Changing an antibody Fv against a Lentzea DUF4937 protein

The target is a DUF4937 domain-containing protein from Lentzea, or possibly one domain of it: MLIKWVRCEVTDPAAFDRGQRGWGALAGLPGFLGQRGGWGEQGIAHVVAFWRSADDHAAFLAGPHDALAAAQRGTYGEIEVRLFEGDPALVASDLRCVTGEVVALEPSWTVPPAV

The starting Fv, with VH and VL each numbered sequentially: VH: EVQLQQSGPELEKPGASVKISCMASGYSFEFFRINWVKQSNGKSLEWIGNIGPLVVSTRYNQKFKDKATLTVDKSSSTAYMQLKSLTSEDSAVYYCARDSYGDDPFSPFYYWGQGTSVTVSS VL: DIVMTQSPATLSVTPGDRVSLSCRASQSIGKYVHWYQQKSHESPRLLIKYGKPVGIPSRFSGSGSGSDFTLSINSVEPEDVGVYYCQNGYSDPVTFGSGTKLEIK

Modelled complex:
């Protein structure tokens, strides 16, 4: 299973938050297993997404991704993305093992998988 | 309508420096990264690095970290690459290219400049 | 660094032929691969991202996953002459294949 970690150095927190609330269309995509995120220290935002496979994630990037991502353009100065193989259940309750810091979870950034 | 217009050809001597410009139009310059790519012998492509204009963040291919310096001028929507201590191995065509700049890991380059030829004479 | 190995280096074909261009990654990269076409005296043009066409003629398609990838052209046209590059879309640094030159005979 694929874990995607996105780390942003946010320059406009209100606009970032508004854009991050718009990722609900991830629910129901093939292989999407959930997404959560929140604030770290000093204006850092973390988003961690879980995918059944790298191929399912690549299909998302080739298809609907660009329309969903457009709303957050310009809200951060730096962005880092890392991909891991792993078991989402091991990180589901505490993102610190992925992010390296405590994350103050934002419930409105959470996107559950479809049933 | 997205355009990346690069500066003209350069002919330089060994040991000199050159600064190539890439003027962007048709989009909000500060929201997308500019990547630089070297093409040697009309075929071999190598990524040099990129620069994000909003907070002026740079990333370099380790191979080029001591050769190239990437900068931007936000007011003119222009990215620059300076190559220092030129040798004949630096003779190539250099492209600027825009990626998506987001959570798309290792985004492809959607828009390319026309290229700038650099020739270093012996 | 992920090495992208392309074969053949040159491919000479007749208009109407079906062709396949190979790209192999030095490690598994899933479907995180992009393809570019570069015509003589032009800059590269993105054809395929993450294995899927980007608004290009339907005769072009991408296939493969893991470490072996193929760009296919169902019926080559004279305008398809150029060099084709694959790109690692999985990790830093960005790396390109050495290119496959497509020629018409």
């Amino acid at each position: 299973m694929l874990i995607k970690w996105v780390r942003c150095e946010v320059t406009d927190p209100a606009a970032f938050d508004r854009g991050q609330r718009g990722w609900g269309a991830l629910a129901g995509l093939p292989g999407f297993l959930g997404q959560r995120g929140g604030w770290g220290e000093q204006g850092i935002a973390h988003v961690v997404a879980f995918w059944r496979s790298a191929d399912d994630h690549a299909a998302f990037l080739a298809g609907p991704h660009d329309a969903l991502a457009a709303a957050q353009r310009g809200t951060y100065g730096e962005i880092e993305v890392r991909l891991f193989e792993g078991d989402p259940a091991l990180v589901a309750s505490d993102l610190r093992c992925v992010t390296g810091e405590v994350v103050a979870l934002e419930p409105s950034w959470t996107v559950p998988p479809a049933v | 309508e997205v355009q990346l217009q690069q500066s003209g050809p350069e002919l330089e001597k060994p040991g000199a420096s050159v600064k190539i410009s890439c003027m962007a139009s048709g989009y909000s310059f500060e929201f997308f990264r500019i990547n630089w790519v070297k093409q040697s012998n009309g075929k071999s492509l190598e990524w040099i690095g990129n620069i994000g204009p909003l907070v002026v963040s740079t990333r370099y291919n380790q191979k080029f970290k001591d050769k190239a310096t990437l900068t931007v001028d936000k007011s003119s929507s222009t990215a620059y690459m300076q190559l220092k201590s030129l040798t004949s191995e630096d003779s190539a065509v250099y492209y600027c290219a825009r990626d998506s700049y987001g959570d798309d890991p290792f985004s492809p380059f959607y828009y390319w400049g026309q290229g700038t030829s650099v020739t270093v004479s012996s | 660094d992920i090495v992208m190995t392309q074969s053949p280096a040159t491919l000479s074909v007749t208009p109407g032929d079906r062709v396949s261009l190979s790209c192999r990654a030095s490690q598994s990269i899933g479907k995180y691969v992009h393809w570019y076409q570069q015509k003589s005296h032009e800059s590269p043009r993105l054809l395929i991202k993450y294995g899927k066409p980007v608004g290009i003629p339907s005769r072009f398609s991408g296939s493969g996953s893991g470490s072996d990838f193929t760009l296919s052209i169902n019926s080559v046209e004279p305008e398809d002459v150029g060099v084709y590059y694959c790109q690692n879309g999985y990790s830093d640094p960005v790396t390109f294949g050495s290119g496959t030159k497509l020629e018409i005979k």

Every structure here is modelled, and every verdict on binding is a prediction from those models rather than a measurement.

1. VL Y32L+Y90D ranks far lower than the starting design, our first reference. In CDR-L1, VL Y32 lies against target A54, H57, A58, L61 and L83 and hydrogen bonds to H57, while VL Y90 in CDR-L3 also meets L83. Leucine cannot make that bond, and aspartate brings charge to a greasy patch. Either could matter, but the variant has no reliable placement to inspect.

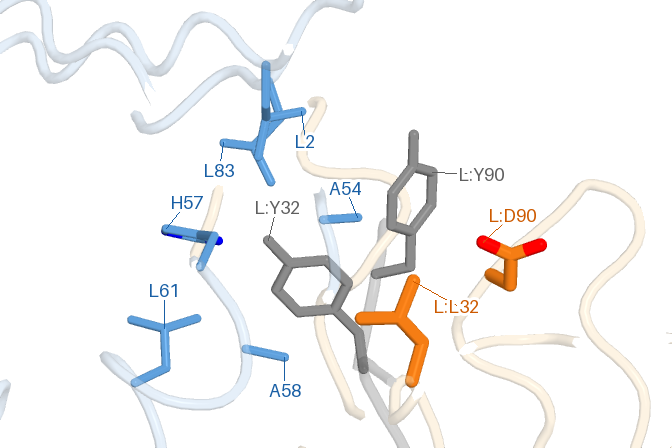
VL Y32L+Y90D near target H57, L61 and L83, with old side chains gray, new ones orange and target residues blue. Throughout, dashed lines are the polar contacts of just the one model drawn; the text follows the consensus of the predictions, so the two can differ.

2. VH G102A+Y110F with VL K31R is predicted to bind worse. In CDR-H3, alanine turns the glycine's glancing contact into packing against target Y76 and I79, and phenylalanine loses the tyrosine's faint contact with target D66. The CDR-L1 arginine forms a salt bridge to target D55, replacing a backbone hydrogen bond. These contacts look like a fair trade and do not explain the drop.

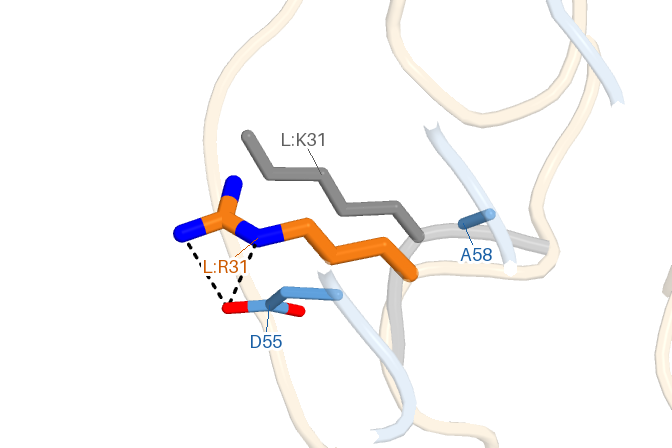
VL K31R beside target D55 and A58.

3. With VH Y101Q+D103N and VL Y50D, the modelled interface deteriorates sharply. In the reference, VH Y101 rests on target Y76 and I79, VH D103 pairs with target K4, and VL Y50 in CDR-L2 covers target A58, L61 and A62. The changes remove both aromatic rings and neutralize the aspartate. No dependable pose emerges, and the blame cannot be divided.

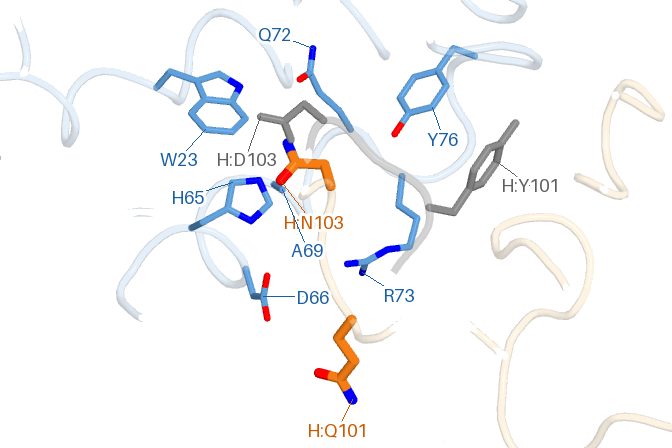
VH D103N+Y101Q laid onto the reference pose, near target H65, D66, R73 and Y76.

4. VH D103L with VL K49N is expected to be a much weaker binder. VH D103 forms a salt bridge with target K4 and a hydrogen bond with H65, and the framework residue VL K49 bridges to target D66. Neither replacement is charged, so lost charge pairing is a plausible reason that the model cannot settle on a binding position.

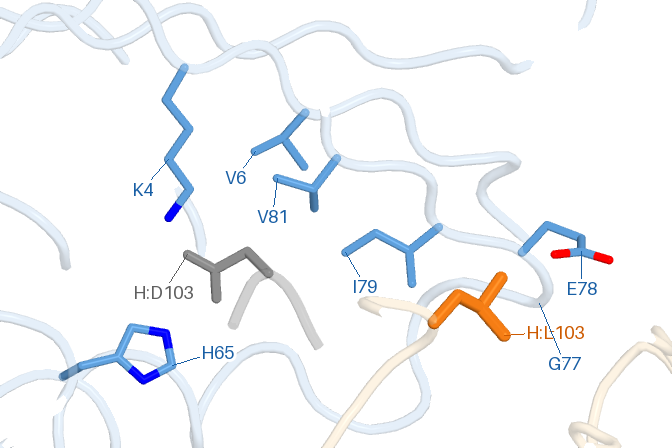
VH D103L laid onto the reference pose, near target K4, V6 and H65.

5. VH G102V+P105A scores far below the reference. The glycine only grazes target Y76, I79 and V81, and the proline sits against V81. Glycine permits unusual backbone angles and proline restricts them, so replacing both may reshape CDR-H3. That remains a guess, since the variant's placement is uncertain.

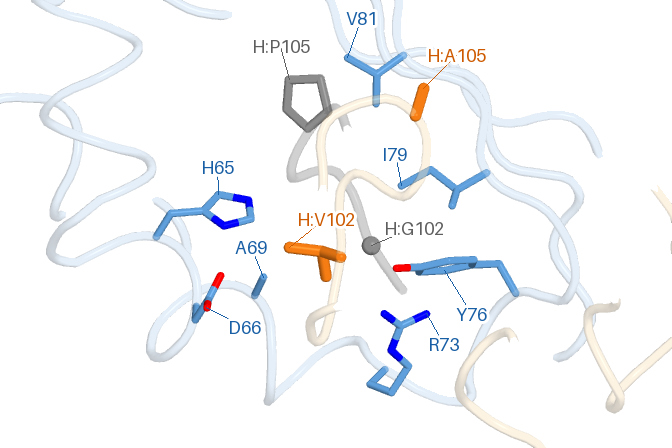
VH G102V+P105A among target H65, Y76, I79 and V81.

6. VH V55Q+G102I also ranks far lower, again without a trustworthy pose. VH V55 in CDR-H2 normally leans on target G77, and glutamine is longer and more polar. Isoleucine, like valine in design 5, branches close to the backbone and may be awkward at VH 102, though neither has been tried alone.

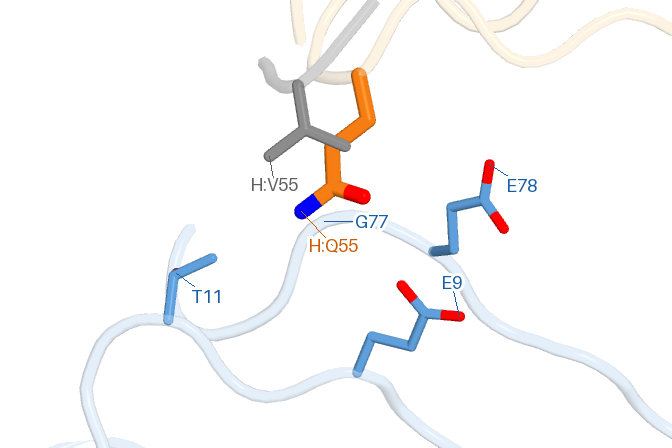
VH V55Q near target T11, G77 and E78.

7. VH F32Y with VL Y50I+Y90I is predicted to bind much worse. Before the change, VH F32 in CDR-H1 contacts target R73, VL Y50 lies along the target helix at A58, L61 and A62, and VL Y90 meets target L83. Isoleucine is hydrophobic but lacks a ring's flat face, which may matter here. The complex is too uncertain to show which change is responsible.

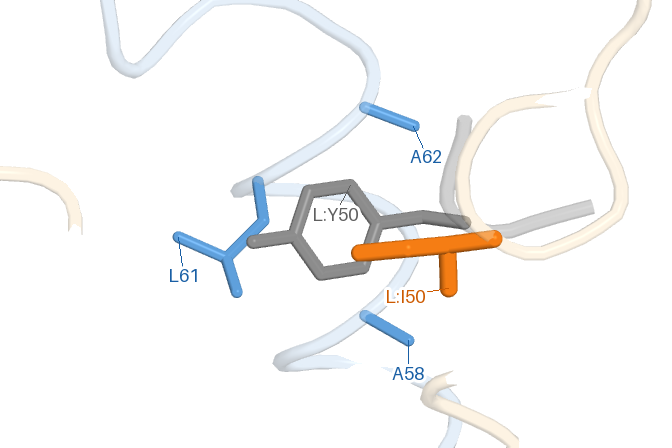
VL Y50I facing target A58, L61 and A62.

8. With VH F31D and VL G30S, the modelled interface improves, and this design becomes the reference. The CDR-H1 phenylalanine touches target R73 and G74, whereas aspartate keeps only R73. A negative charge should suit an arginine neighbour, although no salt bridge appears. In CDR-L1, serine brushes target A54 as well as the D55 that glycine skims. The gain belongs to the pair.

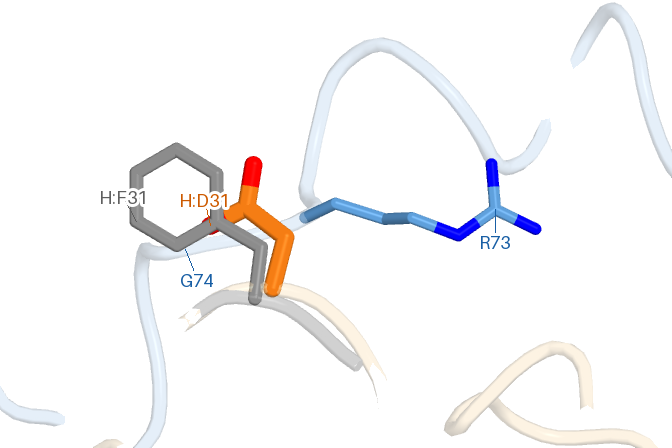
VH F31D beside target R73 and G74.

9. VH D99S+G102D with VL Y90F scores above the reference and replaces it. VH D102 trades the glycine's faint contacts for a hydrogen bond to target H65, which the nonpolar side chains tried there could not offer. VH 99 and, by now, VL 90 have no lasting target contact before or after their changes. Nearby, VH R59 gains a hydrogen bond to the backbone of target I79 and VH L54 shifts from target G77 to G74, while VH S100 and Y101 lose backbone bonds to target R73 and Y76. The new H65 bond is an appealing explanation, but all three changes are carried forward and share the credit.

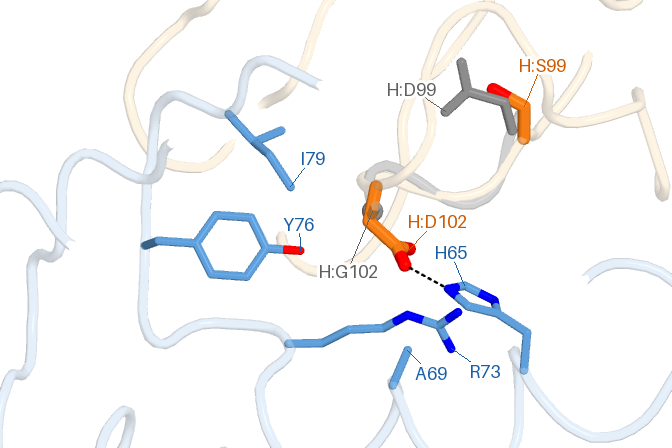
VH G102D+D99S near target H65, R73 and Y76.

10. VH V55I+D104T is expected to be a weaker binder. Isoleucine keeps valine's contact with target G77 and extends to E78. VH 104 in CDR-H3 has shifted since the start and only skims target V81, as either aspartate or threonine. VH F106 gains contact with target L61, but VH D103 now sits near target D66, and repulsion between those acids may contribute to the loss.

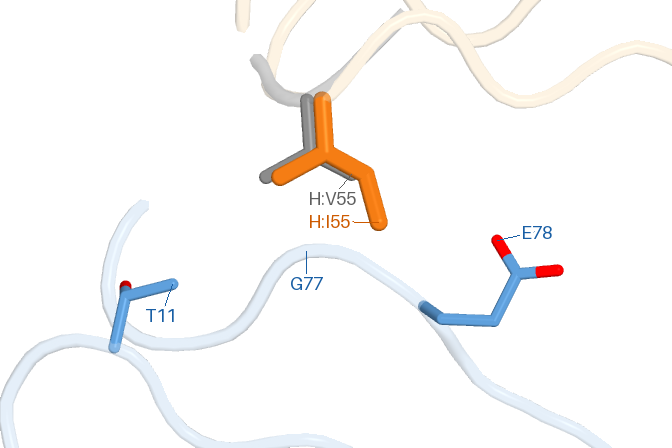
VH V55I beside target T11, G77 and E78.

11. VH G52N+Y101L ranks about level with the reference, which stays in place. Asparagine gives CDR-H2 new hydrogen bonds to target E78 and the G77 backbone, and VH R33 picks up a salt bridge to E78. Leucine still meets target Y76 but gives up the tyrosine's packing and hydrogen bond at G77, while VH R59 loses its bond to target I79. Gains and losses may simply cancel.

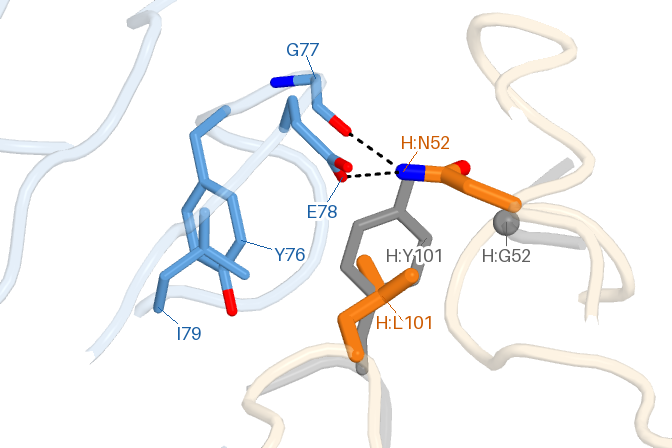
VH Y101L+G52N along target Y76, G77, E78 and I79.

12. VH V55I+Y101L with VL K31S is predicted to bind worse. Leucine contacts target Y76 and I79 but again loses the hydrogen bond to G77, and this time isoleucine slips off G77 too. Serine hydrogen bonds to target D55, where lysine only rests against it, yet VH D102 loses its bond to target H65. Without the compensating asparagine of design 11, these losses may tip the balance.

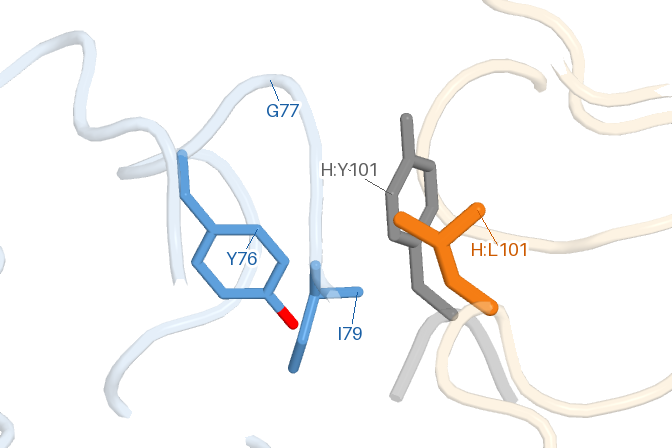
VH Y101L near target Y76, G77 and I79.

13. VH F32Y+D104T scores below the reference. Tyrosine keeps the ring contact with target R73 and adds a hydrogen bond to it, while threonine grazes target V81 much as aspartate does. Nothing in these contacts accounts for the decline, a reminder that an extra hydrogen bond need not lift a design.

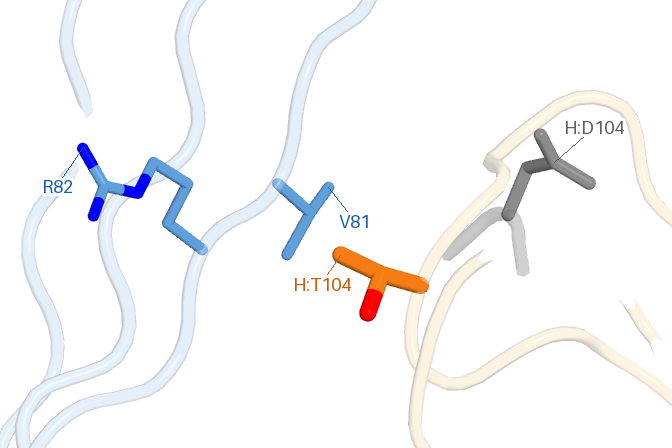
VH D104T near target V81 and R82.

14. VH G52N+S57K+F106G ranks far lower. Asparagine hydrogen bonds to target E78 and VH R33 bridges to it, but the CDR-H2 lysine loses serine's hydrogen bond to E78 without forming a salt bridge of its own. In CDR-H3, glycine abandons the phenylalanine's contacts with target V81 and L83. VH P105 moves against V81, probably a poor substitute for the ring, and VH Y110 loses its bond to target D66.

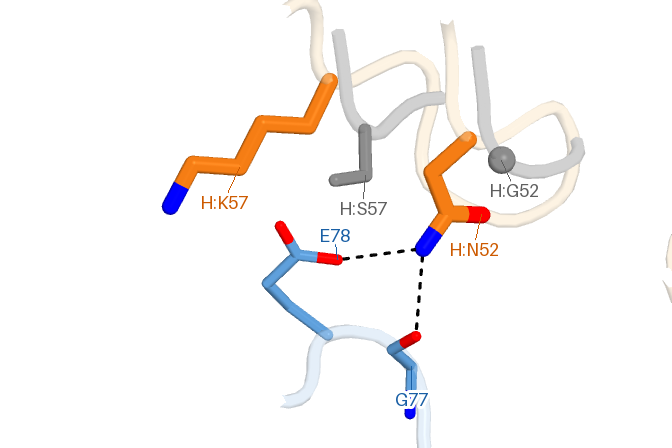
VH S57K+G52N beside target G77 and E78.

15. The modelled interface deteriorates with VH L54N+D104T. The CDR-H2 asparagine exchanges leucine's contact with target G74 for a hydrogen bond to the Y76 backbone. Threonine remains at the fringe of target V81, and VH Y110 lets go of target D66. All three designs carrying VH D104T rank lower, suggesting an indirect role for that aspartate, perhaps in shaping the loop, though the change is never isolated.

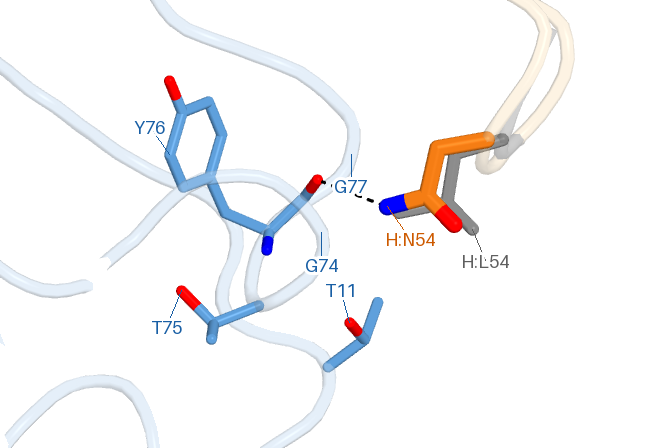
VH L54N near target G74, Y76 and G77.

16. VH G52N+S57K is expected to bind more weakly than the reference. Asparagine again bonds to target E78, while lysine merely lies against it. VH Y101 and D102 gain contacts around target R73, Y76 and I79, but VH F32, L54 and R59 lose theirs with target R73, G74 and I79. Design 14 differs only by VH F106G and falls much further, which supports a real contribution from that phenylalanine.

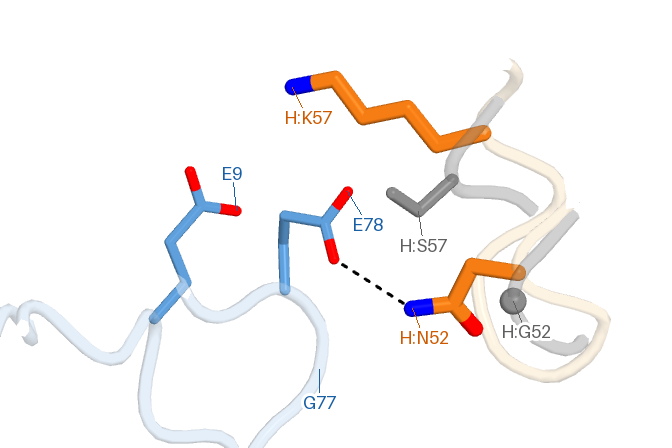
VH S57K+G52N near target E9, G77 and E78.

The best overall is design 9, which carries VH F31D+D99S+G102D and VL G30S+Y90F. It has a confidently modelled interface and is predicted to bind far better than the start.

Its sequence is: VH: EVQLQQSGPELEKPGASVKISCMASGYSFEDFRINWVKQSNGKSLEWIGNIGPLVVSTRYNQKFKDKATLTVDKSSSTAYMQLKSLTSEDSAVYYCARSSYDDDPFSPFYYWGQGTSVTVSS VL: DIVMTQSPATLSVTPGDRVSLSCRASQSISKYVHWYQQKSHESPRLLIKYGKPVGIPSRFSGSGSGSDFTLSINSVEPEDVGVYYCQNGFSDPVTFGSGTKLEIK

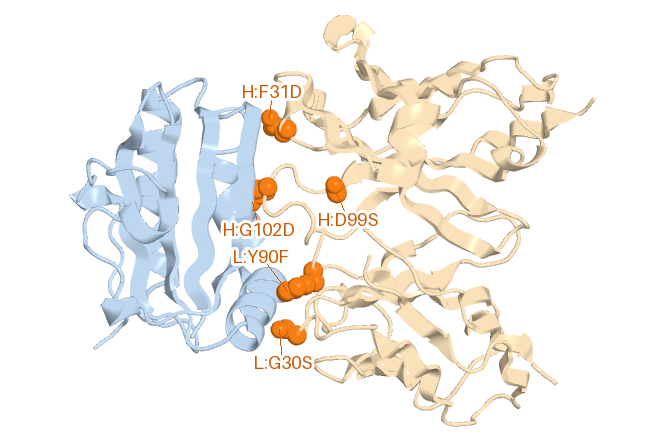
The whole final complex, with the target pale blue, the binder pale orange and side chains that differ from the start as orange spheres.

The predictions favor aromatic cover for the target's hydrophobic surface. VL Y32 and Y50 lie over the helix around target A58 and L61, and VH F106 covers V81 and L83 on the neighbouring strand. Of these, VH F106 has the most direct support, since the others were only changed in combinations.

Around that surface, the models favor matched polar partners. Acids at VH 102 and 103 engage target H65, with VH D103 also pairing with K4, while VL K49 and VH Y110 hold target D66. VH D31 and F32 meet target R73. Along target Y76 to I79, the preferred set is VH Y101, a compact V55, and hydrogen bond donors at S57 and R59, although leucine at VH 101 holds level when paired with VH G52N.

The predictions argue against stripping those rings, neutralizing the salt bridges, placing branched hydrophobic residues at VH 102 or lysine at VH 57, and replacing VH D104 with threonine. Most of these warnings rest on combined changes, so they are firmer for the combinations than for any single residue.